Student: The target is a MarR family transcriptional regulator from Halobacteria: MTDSNDEPEWLTDTDKDVLRVLGTELVLSPSIIAENTDHSRVSISRRLNTLQAGGLVEKVDRGKYRITYDGFEIVSEPAETPDDISPDE

The starting minibinder is: SRRELKRLLRKFFERIRAAESLEEKIDLRVEEYFELRRMLRRAAGDERLRRRIRRQMRIVERFFLLDVRFWLRAQQ

A model of the two together, with the target as the first chain:
């Protein structure tokens, strides 16, 4: 599922914002993540549930999340995105 | 090589995850940036790989800056 740079079709821009904040590899709460994006805490919490189900984040304690390697690859190796095949390559 | 790049990124992901302090994570981001810079210099003549490495350096820089922002907030 995650051996390459392929991103899931269900991934939203909000999800990418969450992953970018969690790319710090800090253990963060939905509130702290929301403060570092322009999204509400409720929206962030909803996306964290989806991201966890997708294996891109993990819940390490109640209200505490961190990125998995699969999630990190989404935001740290953009070569798997359509932009990687742009004429600039 | 691209395989070497992936191994470098994986290595630093694991080291940064294992770091117990934000200050240590920040130091590792700096180390990662310089390792990528060294790899960039060794990739002379491979323009595609060089573009990938430069992109990763910008991404590492962004994570560094975000880590510093979190660190500054913790000082208040």
């Amino acid at each position: 599922m995650t051996d390459s740079n392929d991103e899931p079709e269900w991934l939203t821009d909000t999800d990418k914002d969450v992953l970018r904040v969690l790319g710090t590899e800090l253990v963060l709460s939905p509130s702290i993540i929301a403060e570092n994006t322009d999204h509400s805490r409720v929206s962030i919490s909803r996306r964290l549930n989806t991201l966890q189900a997708g294996g891109l984040v993990e819940k390490v304690d109640r209200g505490k999340y961190r990125i998995t390697y699969d999630g990190f690859e989404i935001v740290s190796e953009p070569a798997e995105t359509p932009d990687d095949i742009s004429p600039d390559e | 090589s691209r395989r070497e790049l992936k191994r470098l990124l994986r290595k630093f992901f694991e080291r940064i995850r294992a770091a117990e302090s934000l200050e240590e994570k920040i130091d590792l981001r700096v180390e990662e940036y310089f390792e990528l810079r060294r790899m960039l210099r060794r990739a002379a003549g491979d323009e595609r790989l060089r573009r990938r490495i430069r992109r990763q350096m910008r991404i590492v820089e962004r994570f560094f800056l975000l880590d510093v922002r979190f660190w500054l907030r913790a000082q208040q």

Tutor: However plausible they seem, the structures and binding effects we discuss are all computed, not measured.

Student: In the first trial, is binding to the target enhanced by the F13->N swap?

Tutor: No, it is predicted to be greatly diminished. F13, on the binder's first helix, lies against target E25, T68, Y69 and F72. With asparagine there, no reliable bound arrangement emerges. A small polar amide probably cannot replace a large ring on this partly aromatic patch. The starting sequence remains the working design.

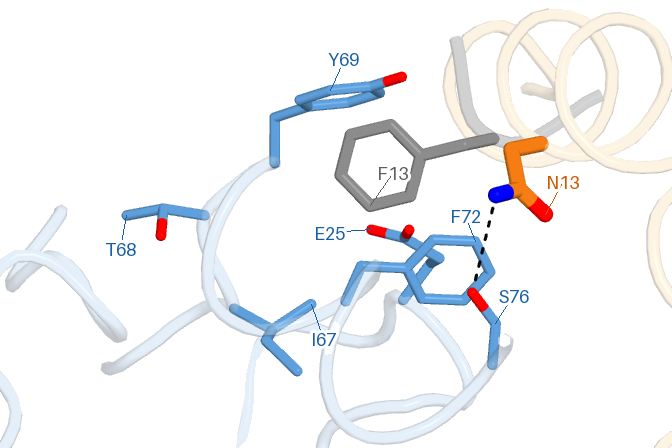
F13->N near target E25, T68, Y69 and F72, with the old side chain gray, the new one orange and target residues blue. The close-ups each come from a single predicted structure, whose polar contacts are dashed; the text follows the consensus of the predictions, so the two can differ.

Student: Might the A44->R variant be expected to bind more poorly?

Tutor: No, predicted binding is similar. Position 44 is in a binder loop, where neither residue keeps hold of the target. Elsewhere, binder L66 leaves target V21 and binder R69 loses its hydrogen bond to target N36, at no evident cost. The swap is not kept.

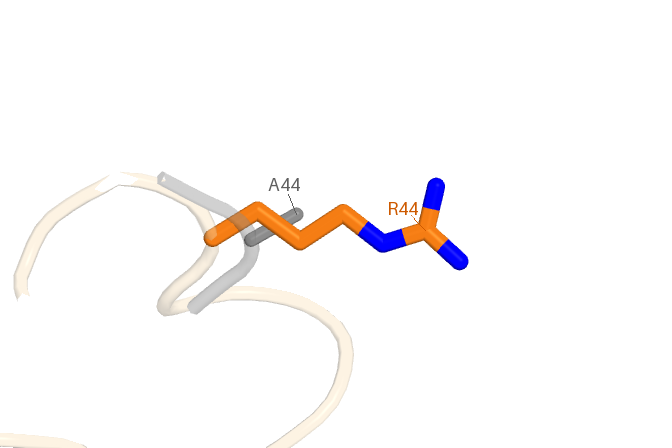
A44->R, with no target residue near enough to show.

Student: Would replacing the working design with R62->Q + F63->R improve our hit?

Tutor: No, the prediction is a setback. On the binder's third helix, glutamine removes a positive charge near target R20. But F63 rests against target R20, G23 and F72, and its replacement loses R20 while hydrogen bonding to the G23 backbone and S76. Binder L66 and F70 also leave target V21, and binder D67 leaves target T24. The new bonds may not repay the lost ring, though the swaps are not separated here. Both are dropped.

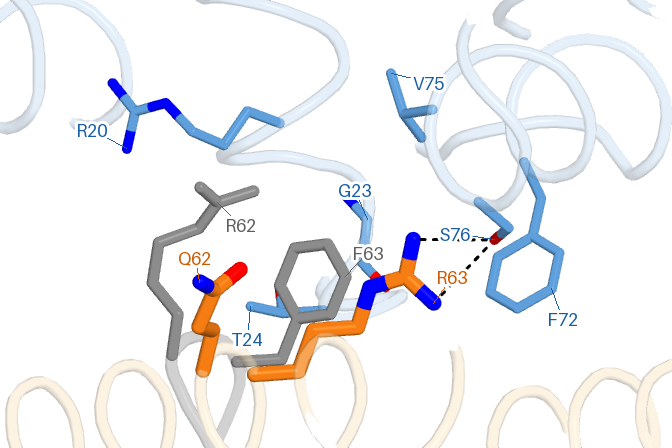
R62->Q + F63->R near target R20, G23, F72 and S76.

Student: Does L66->V favour binding or disfavour it?

Tutor: It strongly disfavours it in the model. Leucine, on the third helix, reaches target V21 and T24, whereas valine reaches only T24, and binder F70 loses touch with both. Valine is shorter and less suited to helices, so it may unsettle the neighbouring packing too. Leucine stays.

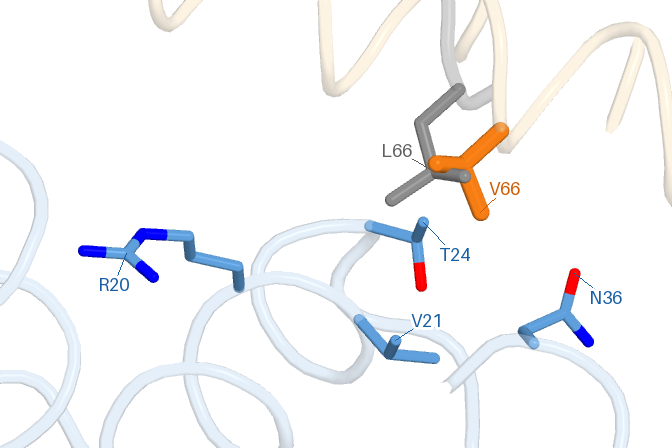
L66->V near target V21 and T24.

Student: If the working design acquires I16->V + F70->T, which direction would binding move?

Tutor: Sharply downward, the prediction says, with no dependable placement on the target. Binder I16, on the first helix, touches target E25. Binder F70, on the third, covers a largely hydrophobic patch of target V21, T24, L26, L28, I32 and N36. Losing that ring looks the likelier cause, but this trial cannot apportion blame. Neither swap is kept.

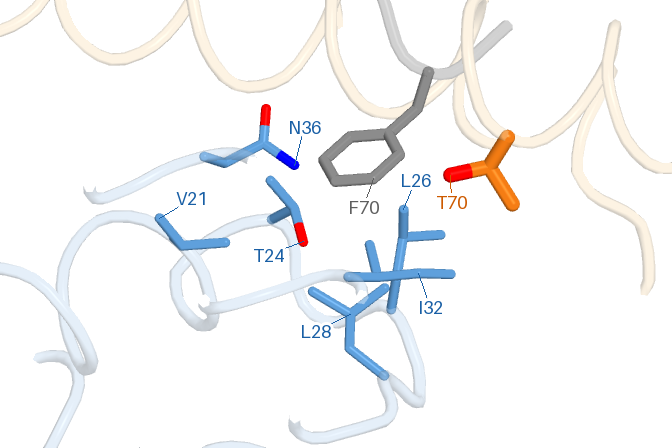
F70->T near target V21, T24, L26, L28, I32 and N36.

Student: Would R62->K disrupt binding to the target?

Tutor: No, predicted binding looks undisturbed. Lysine keeps the positive charge but no longer sits close to target R20, and finds no lasting partner. This suggests the repulsion costs little. The working design is unchanged.

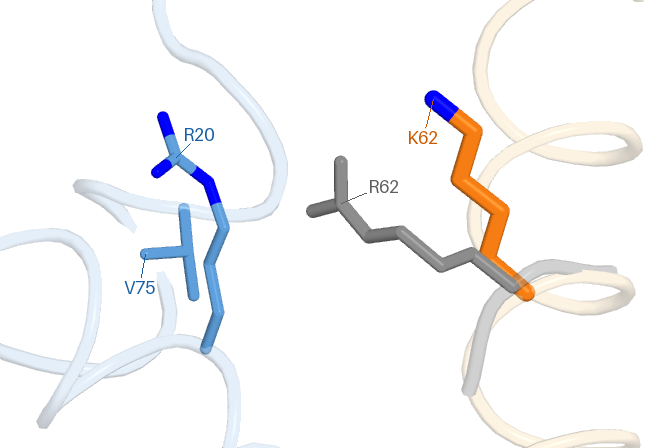
R62->K near target R20 and V75.

Student: Is binding enhanced by the I59->V variant?

Tutor: Yes, it is predicted to be enhanced. Isoleucine, on the third helix, touches target S76 and P78, while the smaller valine keeps only S76. Binder F13 gains target I67, but binder R55 leaves target P78 and binder R69 loses its bond to target N36. Less bulk may let the binder settle differently, though these contacts do not clearly explain the gain. I59->V joins the working design.

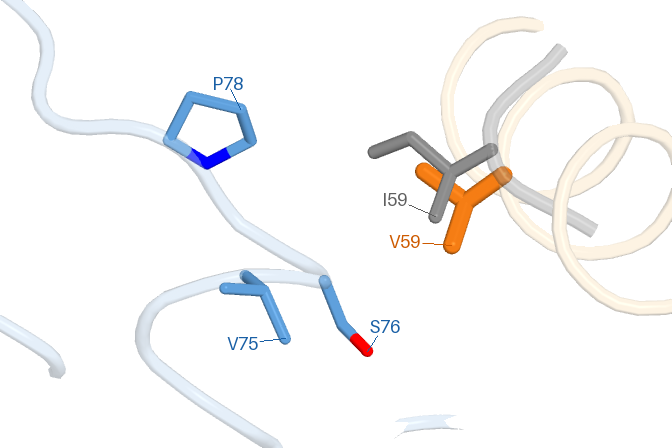
I59->V near target V75, S76 and P78.

Student: Might R55->N + Q56->R be expected to bind more poorly?

Tutor: Yes, poorer binding is expected. Both lie on the third helix, and position 55 has no persistent contact before or after. Binder Q56 hydrogen bonds to the backbone of target S76, and arginine trades that for a salt bridge with target E77. An exposed charge pair may be worth less than the backbone bond, although asparagine could also weaken the helix. The pair is set aside.

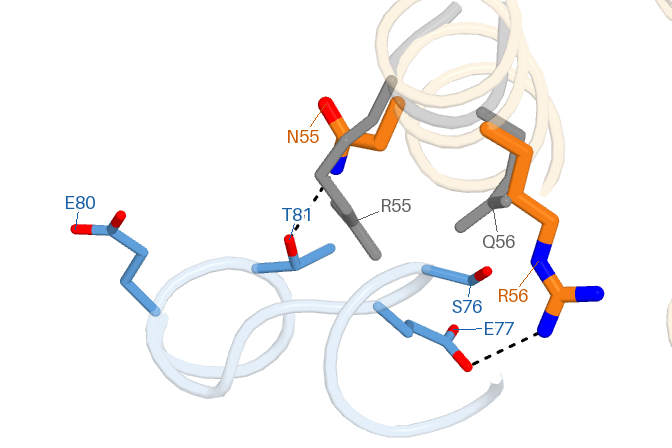
R55->N + Q56->R near target S76, E77 and E80.

Student: Would moving to L66->M + D67->N improve our hit?

Tutor: Yes, an improvement is predicted. In the working design, binder L66 reaches only target T24, and the longer, flexible methionine reaches V21 as well. Binder D67 only grazes T24, whereas asparagine sits against it and hydrogen bonds to its backbone. An amide can donate a hydrogen bond, which charged aspartate cannot. Either swap or both could be responsible, and both join V59 in the working design.

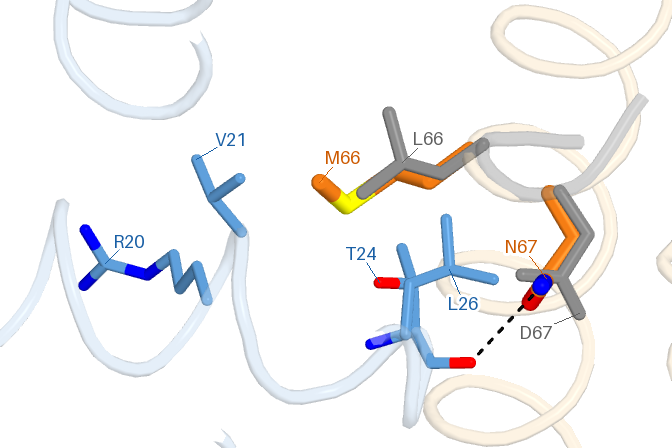
L66->M + D67->N near target V21, T24 and L26.

Student: Does A44->R + R62->H favour binding or disfavour it?

Tutor: Neither, the model suggests. In this working design, neither binder position engages the target consistently, with the old residues or the new, so there is probably little to gain or lose. The pair is not adopted.

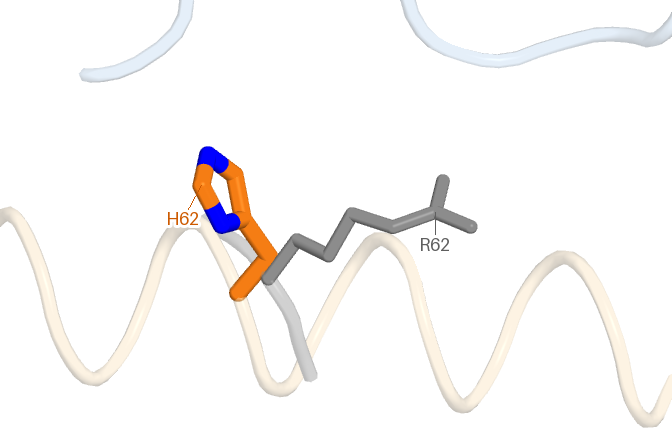
R62->H, with no target residue within drawing distance.

Student: If this working design acquires A44->R alone, which way would binding move?

Tutor: Probably nowhere; the prediction stays flat. The target is acidic, but the added positive charge in this loop still finds no partner on it. Alanine stays.

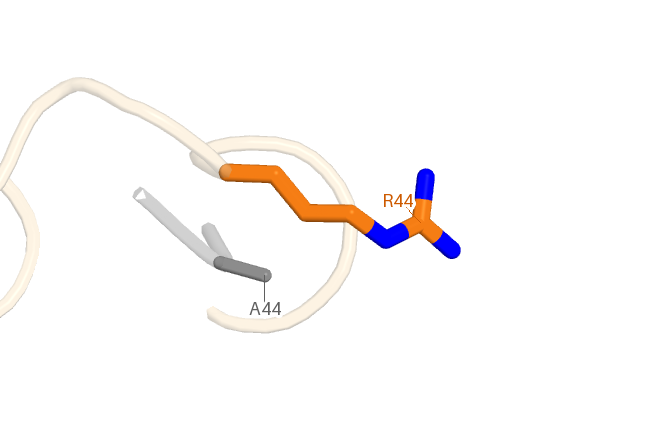
A44->R, with no target residue nearby.

Student: Would R29->L disrupt binding?

Tutor: Yes, severe disruption is predicted. From the binder's second helix, R29 hydrogen bonds to the backbone of target G23 and T24, which leucine's side chain cannot do. Binder R17 and Q56 also lose their backbone bonds to target E25 and S76, and binder F13 leaves target I67. New contacts, from binder K6 to target E73 and binder L9 to target F72 and E73, do not compensate. R29 seems to hold the binder in register, and it stays.

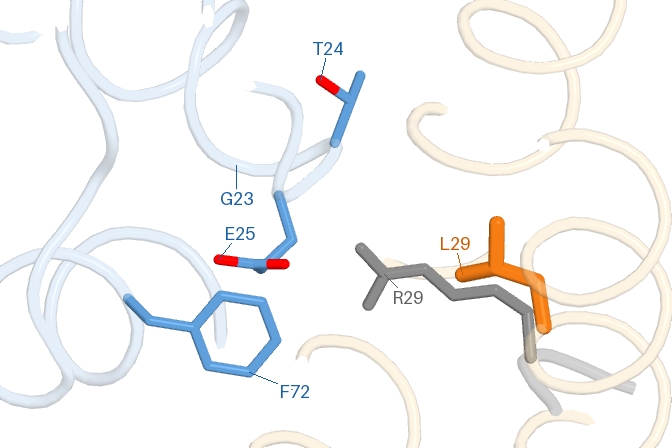
R29->L near target G23, T24, E25 and F72.

Student: Is binding enhanced by R10->W + N67->S?

Tutor: No, the model has it diminished. On the binder's first helix, tryptophan leans on target Y69 as arginine does. The short serine at 67 only brushes target T24 and lacks asparagine's backbone bond, and binder R29 loses its own bond to T24. That points toward serine, without clearing tryptophan. Both are discarded.

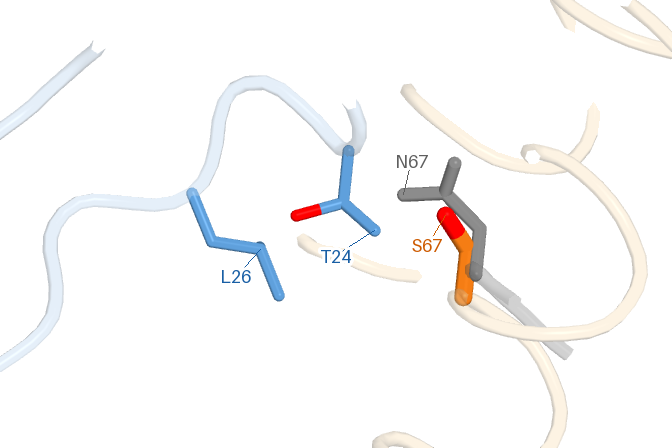
N67->S near target T24 and L26.

Student: Might F70->Q be expected to bind more poorly?

Tutor: Yes, far poorer binding is expected. Glutamine keeps only target L26, giving up V21, T24, L28, I32 and N36. This swap comes alone, so it shows that F70 matters in the model, presumably because a broad nonpolar ring covers that patch better than a polar chain. F70 is retained.

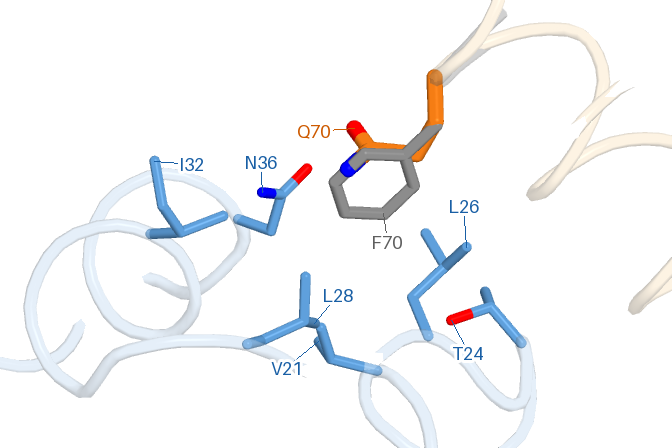
F70->Q near target V21, T24, L26, L28, I32 and N36.

Student: Would taking on S21->T improve our hit?

Tutor: No, it is predicted to be a lateral change. Neither small hydroxyl side chain in this binder loop holds onto the target. Salt bridges appear from binder R2 and R52 to target E80, yet bring no evident benefit. Serine stays.

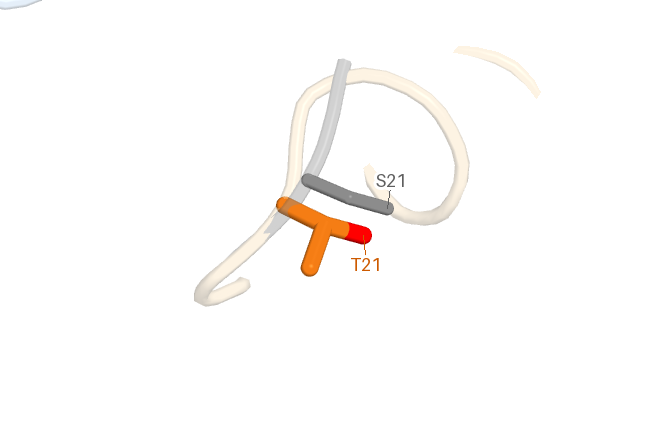
S21->T, with no target residue close enough to appear.

Student: Does R55->T favour binding or disfavour it?

Tutor: Neither, going by the prediction. In the current working design, binder R55 touches target P78 and forms a salt bridge with E80. Threonine keeps P78 and loses the bridge, so pairing charges with this target loop appears dispensable. The swap is not carried forward.

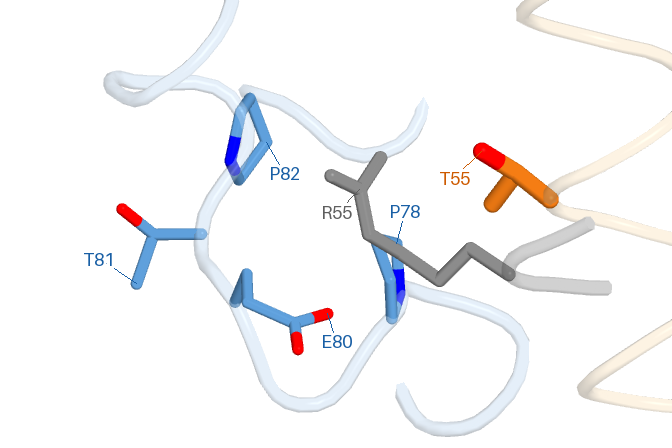
R55->T near target P78 and E80.

Student: With L22->I + A44->R in the working design, where would binding move?

Tutor: Most likely nowhere, as modelled. On the binder's second helix, isoleucine meets target L26 just as the similarly hydrophobic leucine does, and position 44 again makes no stable contact. Neither swap is taken up.

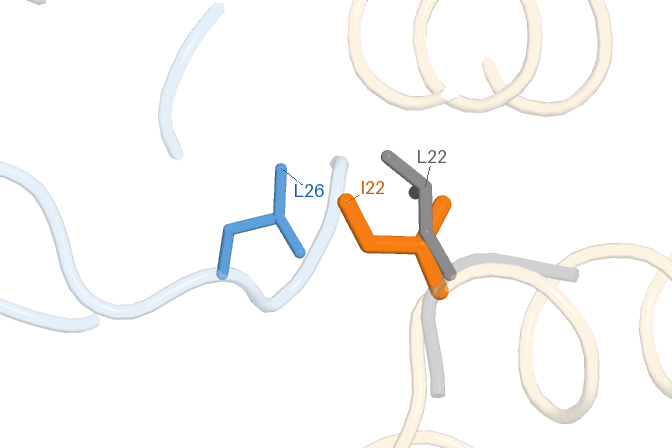
L22->I beside target L26.

Student: Which design comes out best overall?

Tutor: The one carrying I59->V + L66->M + D67->N, which has a confidently modelled interface and is predicted to bind far better than the start: SRRELKRLLRKFFERIRAAESLEEKIDLRVEEYFELRRMLRRAAGDERLRRRIRRQMRVVERFFLMNVRFWLRAQQ

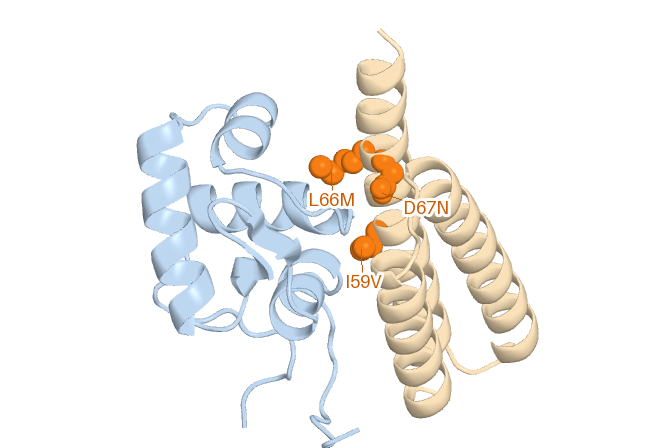
The final complex, with the target pale blue, the binder pale orange and the side chains that differ from the start as orange spheres.

Student: What does this target want from a binder?

Tutor: The predictions favour aromatic rings at binder position 13, against target Y69 and F72, and at 70, over the patch around target V21, L26, L28 and I32. F63, against target R20, G23 and F72, also looks worth keeping, though it is never changed alone. Position 66 seems to suit a long nonpolar side chain, and 59 does better with valine than isoleucine.

They also favour hydrogen bonds to the target's backbone. The clearest case is binder R29 with target G23 and T24, while paired swaps lend support to binder N67 with T24 and binder Q56 with S76.

Binder positions 21, 44, 55 and 62 tolerate the single swaps tried, and salt bridges to target E80 bring no predicted gain. The things to avoid are polar replacements for the rings, a short branched residue at 66, and giving up side chains that bond to the target's backbone.